Interviewer: The target is a putative acyl carrier protein from Terriglobia: MNTVNQEHILTDVLNLLKDLSRDWEYSGEITPDTLIFADLGFESIDAVILASFVQKHYGRPFPFPQLLAEIGQRDTKDLRISELVGFIHQHLNGAAAAGAHS

The starting antibody Fv is: VH: EVKLLESGGGLVKPGGSLKLSCTASGIAFSNSRFSWVRQIPEKRLEWVASISNSESIKYPDSVAGRFTISRDNVRNILYLQMSSLRSEDTALYYCARGRYFHYWGQGTLVTVSS VL: DIVMTQAAFSNPVTLGTSASISCRSTKSVINKLGITLLYWYLQKPGQSPQLLIYQLSYRYSGVPNRFSSSGSGTDFTLRISRVEAEDVGVYYCAQAWNGLRTFGGGTKLEIK

Modelled complex:
Amino acid sequence: MNTVNQEHILTDVLNLLKDLSRDWEYSGEITPDTLIFADLGFESIDAVILASFVQKHYGRPFPFPQLLAEIGQRDTKDLRISELVGFIHQHLNGAAAAGAHS
Amino acid sequence: EVKLLESGGGLVKPGGSLKLSCTASGIAFSNSRFSWVRQIPEKRLEWVASISNSESIKYPDSVAGRFTISRDNVRNILYLQMSSLRSEDTALYYCARGRYFHYWGQGTLVTVSS
Amino acid sequence: DIVMTQAAFSNPVTLGTSASISCRSTKSVINKLGITLLYWYLQKPGQSPQLLIYQLSYRYSGVPNRFSSSGSGTDFTLRISRVEAEDVGVYYCAQAWNGLRTFGGGTKLEIK
Repeated sequence: MNTVNQEHILTDVLNLLKDLSRDWEYSGEITPDTLIFADLGFESIDAVILASFVQKHYGRPFPFPQLLAEIGQRDTKDLRISELVGFIHQHLNGAAAAGAHS
Repeated sequence: EVKLLESGGGLVKPGGSLKLSCTASGIAFSNSRFSWVRQIPEKRLEWVASISNSESIKYPDSVAGRFTISRDNVRNILYLQMSSLRSEDTALYYCARGRYFHYWGQGTLVTVSS
Repeated sequence: DIVMTQAAFSNPVTLGTSASISCRSTKSVINKLGITLLYWYLQKPGQSPQLLIYQLSYRYSGVPNRFSSSGSGTDFTLRISRVEAEDVGVYYCAQAWNGLRTFGGGTKLEIK
């Protein structure tokens, strides 16, 4: 069994955002309900850097452009940390199933 | 379209005070990080204050204790309160938006001279 | 404080040729996550500074791909291939390690 569970991914994402927030001078609480844009103050320019970190951390590409396009269609154009974790989890499982081992 | 407009500059004697304002339009102000950067007339750029969307604040040592950055998220105004001004503080003062300073205003000139 | 050093002038360049602008820092500007907190700005004559490059090598939206940047933790180079007349101005490097931002003195690029 080679799946990374959501709790592990949540820990990874929270640690990454904690480290980024140190350099970004964000002092608020960071929880699974925290909004990426409204609470953390991400701008579209920051999304590139977050995507790069996630892909480096897990060693594979993720369809972040498709995620951003979906967010852009929402009434509230934002993303919770829990939703980011779910996105990563889905694509780690998909990549493992699609043949990361073949 | 994002627009940043500084105001409040002028001539002041050493030891005096000024309050600069920056009005911002075309952005979600309350989500944004803002900074003040000054430019000495010949070339040098110097960062002088930053405030995050969570109101975390930083200053360089050169202005710490003399300058105070603040924000009014209702009126979409960024402020810089300057006190104990010195001739070295003479510069064009820009407000800048974002952690990478990707939008800049036109600047407001502060001249500290006896 | 981290001091950023640039030569004040480059030699004037012929249109269509390449230019390089150097910047050095007194300490590494790589953070705990391996991000190089280095930025490049252009100030055209009579204008406010504008962002070109963030975090060493990412081009800001609308910046042509003839601009590129590379470097180590302390030595950085901005490269401009096929210099155009609109590239005239002063180029500043800057760092933001630990949230404390410092700028280089700027390097003036002139066209022959």

How does it sit?

Designer: The heavy chain meets acidic loops around target E25 and E43. The light chain covers helical surface, including target L20, I49 and F53. Numbering runs sequentially along each chain; binder residues are marked heavy or light, and all others are the target's. Every structure and change in binding here is predicted, with nothing measured.

Interviewer: The first trial is heavy S50G with light R101L. The serine grazes E25, and the arginine forms a salt bridge with it. Is the variant a stronger binder?

Designer: No, it's predicted to be far weaker, with no reliable placement on the target. Leucine cannot pair with E25, and glycine may loosen its loop, but their effects can't be separated.

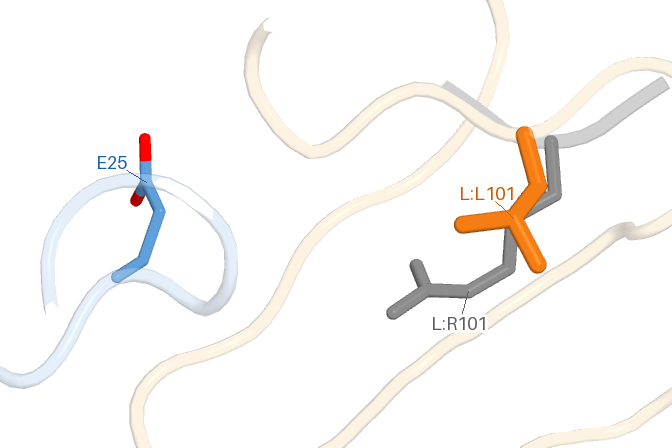
Light R101L near target E25, with old side chains gray, new ones orange and target residues blue throughout. Here and below, any dashes link polar atoms that lie close in one sampled model; the text counts only contacts that most of the models share.

Interviewer: Heavy R97 pairs with E43, while light Y58 lies against V48 and I49 and hydrogen-bonds to S52. How does heavy R97Y with light Y58W look?

Designer: Very poor: predicted binding falls sharply, and the docking is uncertain. Fitting new aromatic bulk at either site may be the difficulty.

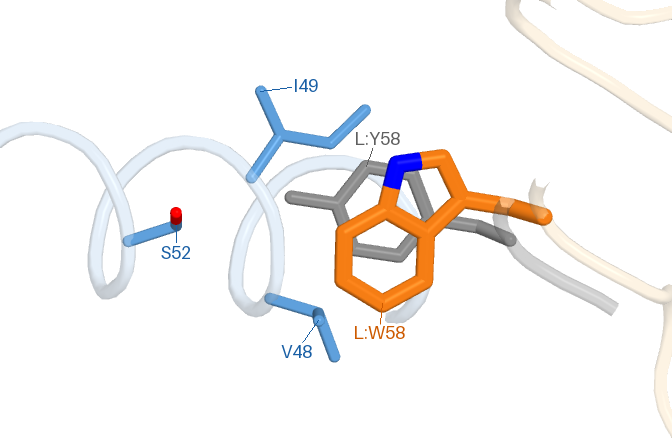
Light Y58W with target V48, I49 and S52.

Interviewer: Heavy K58 rests against E25. Predict the consequence of heavy K58R.

Designer: Probably no change in engagement. Arginine adds a salt bridge to E25, but that glutamate already has positive partners, so another may add little. The starting design stays.

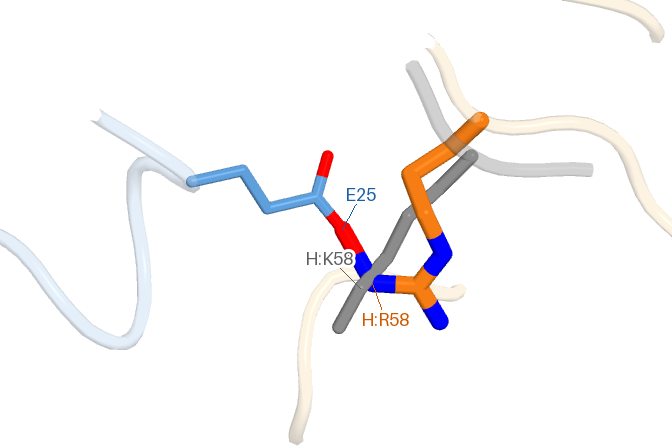
Heavy K58R beside target E25.

Interviewer: Light L33 nestles among L16, D19, L20 and F53. Quick check on light L33T: gain, loss or wash?

Designer: A predicted loss, without a dependable pose. Threonine is shorter and more polar, and in this design it may leave that greasy patch poorly covered.

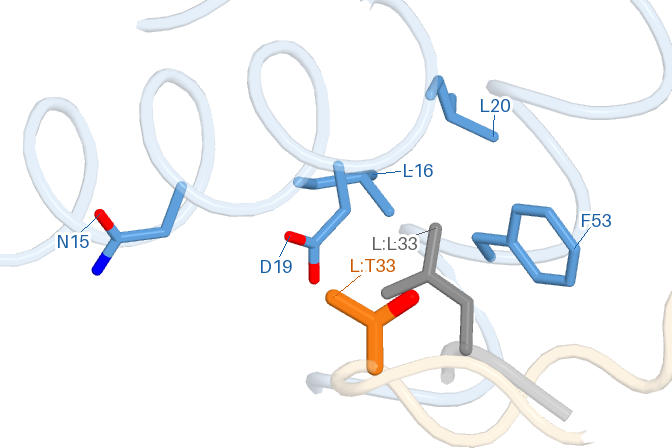
Light L33T with target N15, L16, D19, L20 and F53.

Interviewer: Heavy R33 bonds to the W24 backbone and pairs with E25. Heavy S54 touches Y26 and hydrogen-bonds to S27, and light I35 touches F53. Is heavy R33A/S54K with light I35M expected to increase affinity?

Designer: Yes, an increase is expected, and this becomes the best design so far. Alanine gives up the arginine's bonds and only brushes E43. Lysine keeps Y26 and forms a salt bridge with D39, while flexible methionine reaches L20 and I49 as well as F53. Either addition could help, though none of the swaps is isolated.

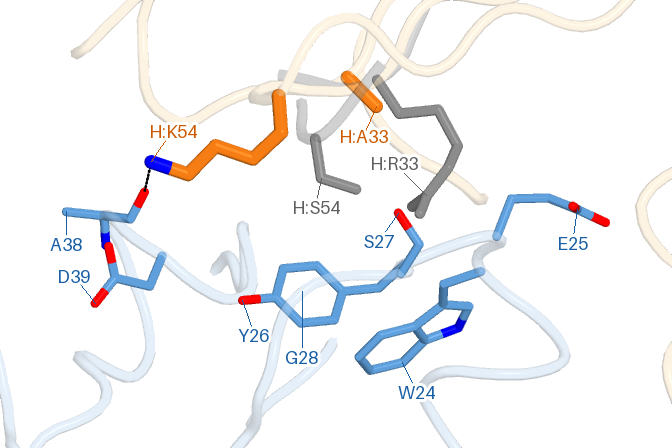
Heavy S54K/R33A with target W24, E25, Y26, S27, G28, A38 and D39.

Interviewer: Heavy N53 hydrogen-bonds to the backbone of A38 and D39, and heavy R97 still pairs with E43. Does heavy N53I/R97N bind more strongly than the best design so far?

Designer: No, far more weakly in the prediction, and no pose is trustworthy. Isoleucine's side chain cannot hydrogen-bond and asparagine has no charge, so either loss could matter.

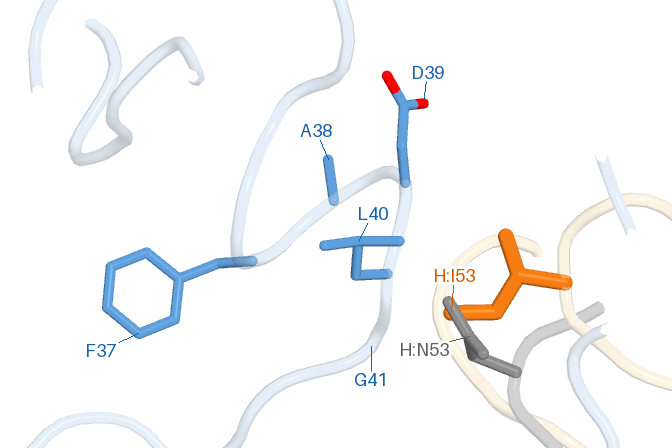
Heavy N53I with target F37, A38, D39, L40 and G41.

Interviewer: Light Y58 lies along V48, I49 and S52, hydrogen-bonding to the serine. How does light Y58M look?

Designer: Promising: predicted binding improves, and we keep it. Methionine only skims V48, but heavy Y100 gains contact with I49, and light L37 with D23. Perhaps removing the ring lets the rest settle better.

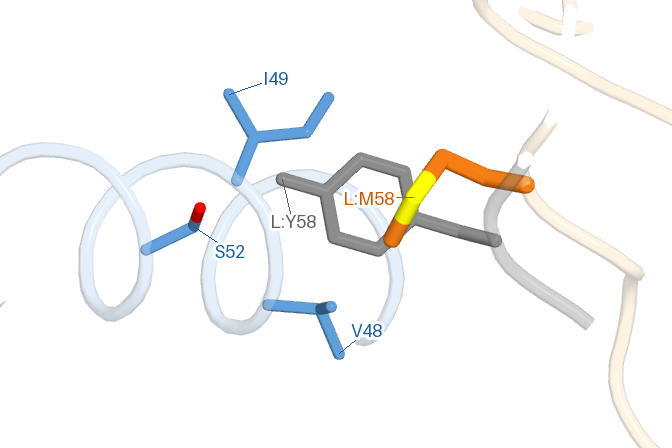
Light Y58M with target V48, I49 and S52.

Interviewer: Heavy S56 touches E25 and bonds to its backbone; light G99 hardly reaches D23 and E25. What would heavy S56I with light G99N do?

Designer: Probably leave engagement unchanged. Isoleucine loses the backbone bond, asparagine gains a hydrogen bond to E25, and light M35 slips off I49. These changes may cancel, and neither swap is kept.

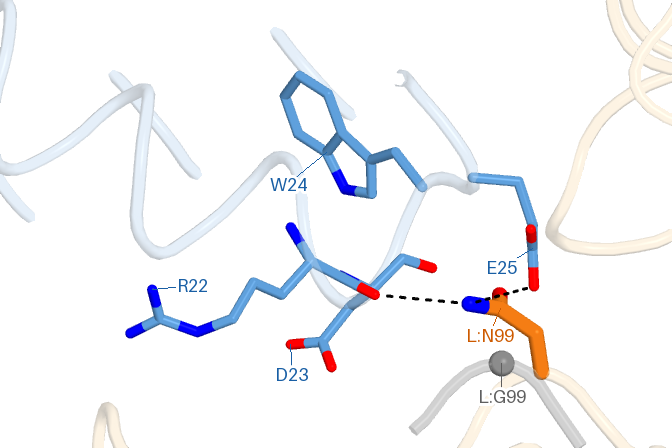
Light G99N with target R22, D23, W24 and E25.

Interviewer: Heavy S56 still holds the E25 backbone, and light L33 covers L16, D19, L20 and F53. Heavy S56N with light L33E: gain, loss or wash?

Designer: A large predicted loss. Asparagine preserves the backbone bond, so suspicion falls on the glutamate. It pairs with R22, but abandons the hydrophobic patch and puts negative charge beside D19.

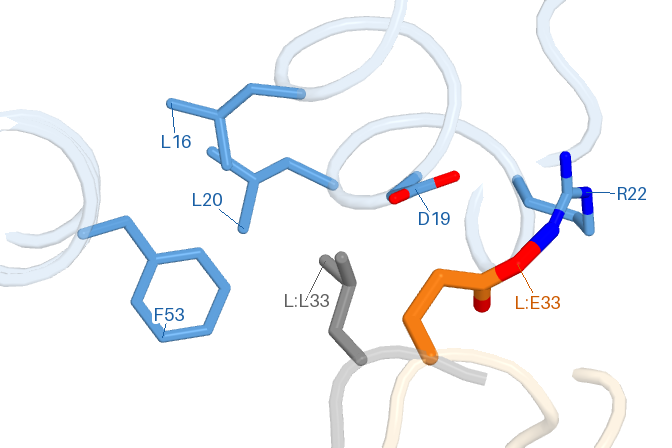
Light L33E with target L16, D19, L20, R22 and F53.

Interviewer: Heavy R97 pairs with E43. Heavy R99 leans on W24, bonds to the L40 and G41 backbone, and pairs with D46. Light L33 sits in its patch. Should heavy R97Y/R99I with light L33I raise affinity?

Designer: No, a steep decrease is expected, with no convincing pose. Removing both arginines from this acidic surface is a plausible cause, although the branched isoleucine at light 33 may also fit badly.

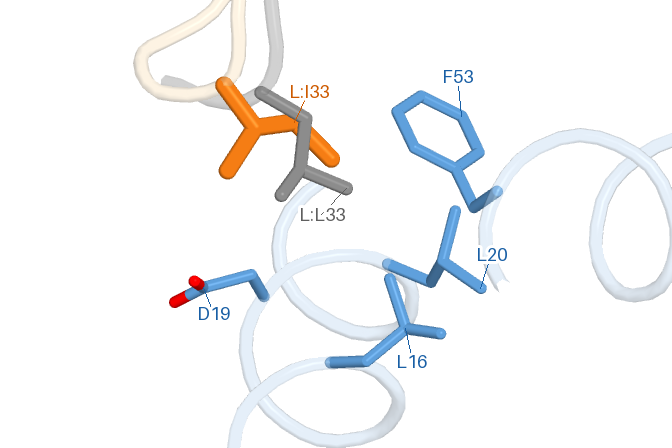
Light L33I, laid onto the earlier design's pose, with target L16, D19, L20 and F53.

Interviewer: Heavy R97 and light R101 pair with E43 and E25 respectively, and the light N98 backbone bonds to D23. Is heavy R97T with light N98P/R101K stronger?

Designer: No, it's predicted to be equivalent, and isn't kept. None of the new residues makes steady contact, and heavy R99 and H102 lose bonds to L40 and E43. The contacts don't explain that tolerance, but it cautions against blaming earlier losses on those salt bridges alone.

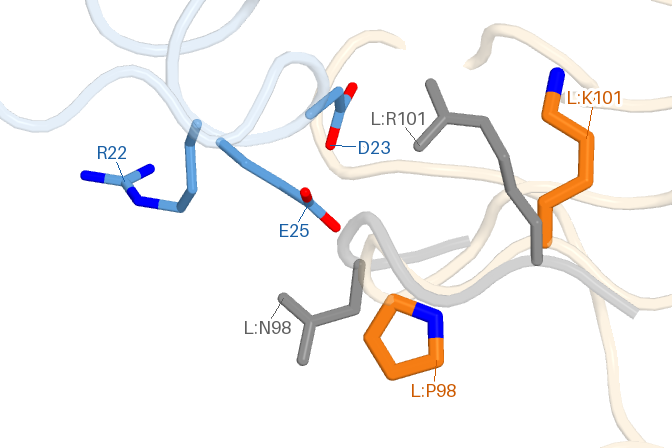
Light N98P/R101K with target R22, D23 and E25.

Interviewer: Light L37 rests on D23. How does light L37W look?

Designer: Poor; modelled binding deteriorates. Tryptophan only grazes D19 and L20. Meanwhile light N31 loses its bond to D23, light L33 leaves L20, and light M35 leaves I49. The large ring seems to crowd this version of the loop.

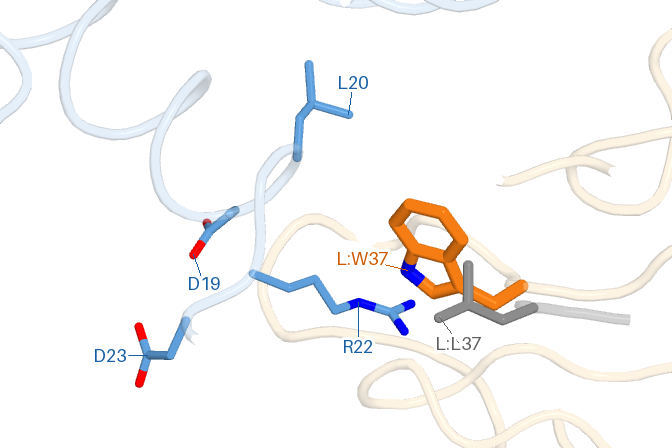
Light L37W with target D19, L20, R22 and D23.

Interviewer: Heavy N31 brushes F37, A38 and G41, and light L33 still contacts L16, D19, L20 and F53. What do you predict for heavy N31I with light L33Y?

Designer: Probably much weaker engagement, with the placement unresolved. Tyrosine may be too large for the leucine's space, though the heavy-chain swap could contribute.

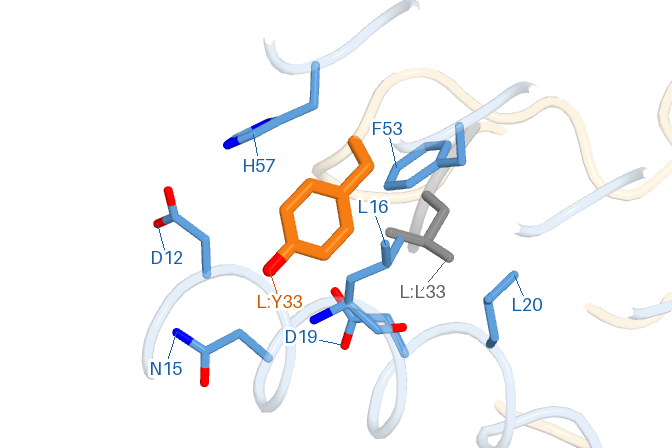
Light L33Y with target D12, N15, L16, D19, L20, F53 and H57.

Interviewer: Heavy Y100 touches I45, D46 and I49 and hydrogen-bonds to D46. Light N98 has its backbone bond to D23. Heavy Y100H with light N98E: gain, loss or wash?

Designer: A predicted gain, giving a new best design so far. Histidine keeps the D46 bond and sits against W24 and I45, while glutamate retains the backbone bond. Heavy N53 gains packing on G41, and heavy R97 on E43, though heavy S56 loses its E25 bond. The smaller ring may fit more snugly, but the credit is shared.

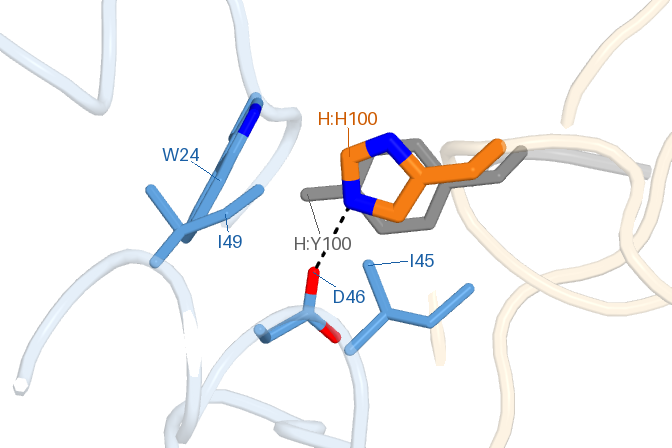
Heavy Y100H with target W24, I45, D46 and I49.

Interviewer: Heavy S56 now only skims E25 and S27. Is heavy S56R expected to increase affinity?

Designer: No change is expected, so serine stays. Arginine lies against S27 without finding a salt bridge, suggesting a peripheral position.

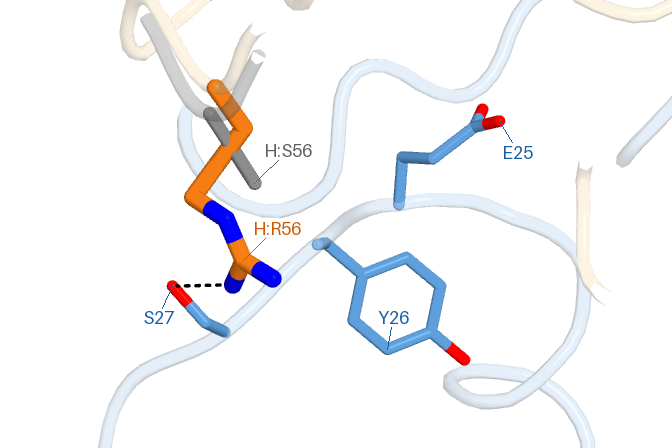
Heavy S56R with target E25, Y26 and S27.

Interviewer: Heavy H100 contacts W24 and I45 and bonds to D46; light Y54, in the framework, covers I45 and I49. Is heavy H100K with light Y54I stronger?

Designer: No, it's predicted to be much weaker. Lysine pairs with D46 but loses the histidine's packing, and isoleucine holds only I45. Light M58 picks up I49, while heavy S52 and H102 lose contacts. A salt bridge apparently cannot make up for removing both rings.

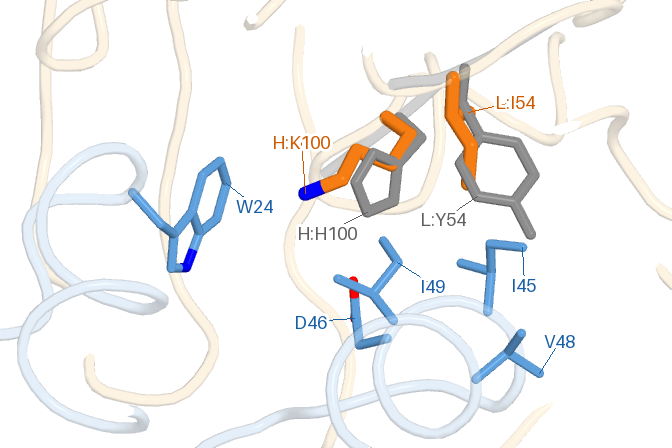
Heavy H100K and light Y54I with target W24, I45, D46, V48 and I49.

Interviewer: Heavy I57 has no consistent target contact. How does heavy I57T look?

Designer: Unremarkable, with predicted binding unchanged. Threonine makes no steady contact either, which probably explains it, although heavy S52 comes off E25. Isoleucine stays.

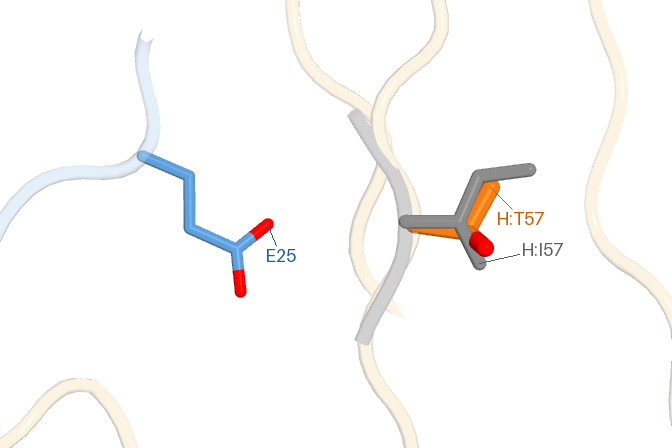
Heavy I57T with target E25.

Interviewer: Light L33 covers L16, D19, L20 and F53, and light L37 rests on D23. Predict the consequence of light L33T/L37W.

Designer: Probably stronger engagement, and both are kept. Threonine hydrogen-bonds to D19, and tryptophan settles on L20. Heavy A33 and S52 gain W24; heavy R99 gains F42 but loses its bonds to G41 and D46. Each swap alone was unfavorable, so the smaller residue may make room for the larger. Those trials used earlier designs, however, so intervening swaps could matter too.

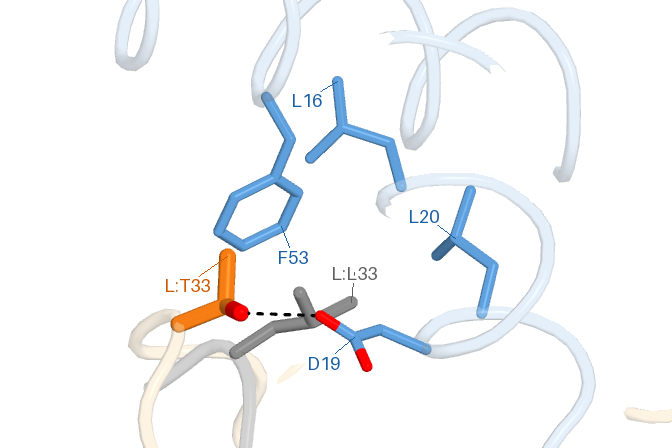
Light L33T with target L16, D19, L20 and F53.

Interviewer: Which design is best overall?

Designer: That one, carrying heavy R33A/S54K/Y100H and light L33T/I35M/L37W/Y58M/N98E. It is predicted to bind far better than the start, with a confidently modelled interface.

Its sequence is: VH: EVKLLESGGGLVKPGGSLKLSCTASGIAFSNSAFSWVRQIPEKRLEWVASISNKESIKYPDSVAGRFTISRDNVRNILYLQMSSLRSEDTALYYCARGRHFHYWGQGTLVTVSS VL: DIVMTQAAFSNPVTLGTSASISCRSTKSVINKTGMTWLYWYLQKPGQSPQLLIYQLSMRYSGVPNRFSSSGSGTDFTLRISRVEAEDVGVYYCAQAWEGLRTFGGGTKLEIK

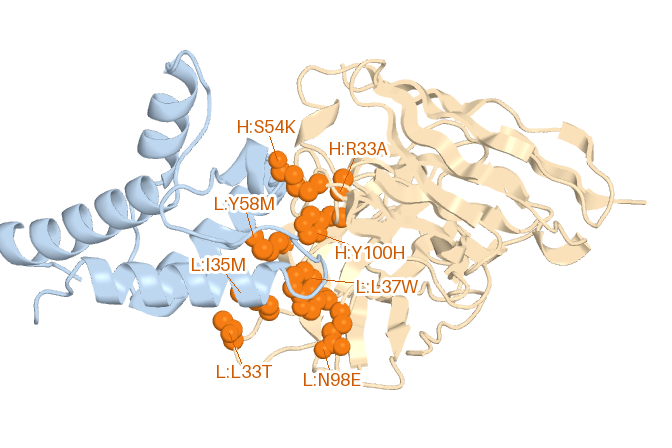
The final complex, with the target pale blue, the binder pale orange and side chains that differ from the start as orange spheres.

Interviewer: What does this target want from a binder?

Designer: The predictions favor hydrophobic cover on its helices. Light M35 spans L16, L20 and F53, with light W37 on L20 and a small, polar light T33 beside D19. Around I45, V48 and I49, they favor keeping the light Y54 ring, a flexible methionine at light 58, and a compact ring at heavy 100 that hydrogen-bonds to D46.

Polar partners complete the modelled interface. Heavy N53 holds the A38 and D39 backbone, heavy K54 pairs with D39, and heavy R97 and H102 meet E43. Heavy R99 lies on W24 and F42, while light E98 and R101 pair with R22 and D23. Not every salt bridge appears necessary, and extra positive charge near E25 brings no predicted benefit.

The predictions argue against acid or bulk at light 33, stripping both arginines from heavy 97 and 99, and removing the rings at heavy 100 and light 54 together. They favor changing light 33 and 37 as a pair, keeping the hydrophobic patch covered without crowding it.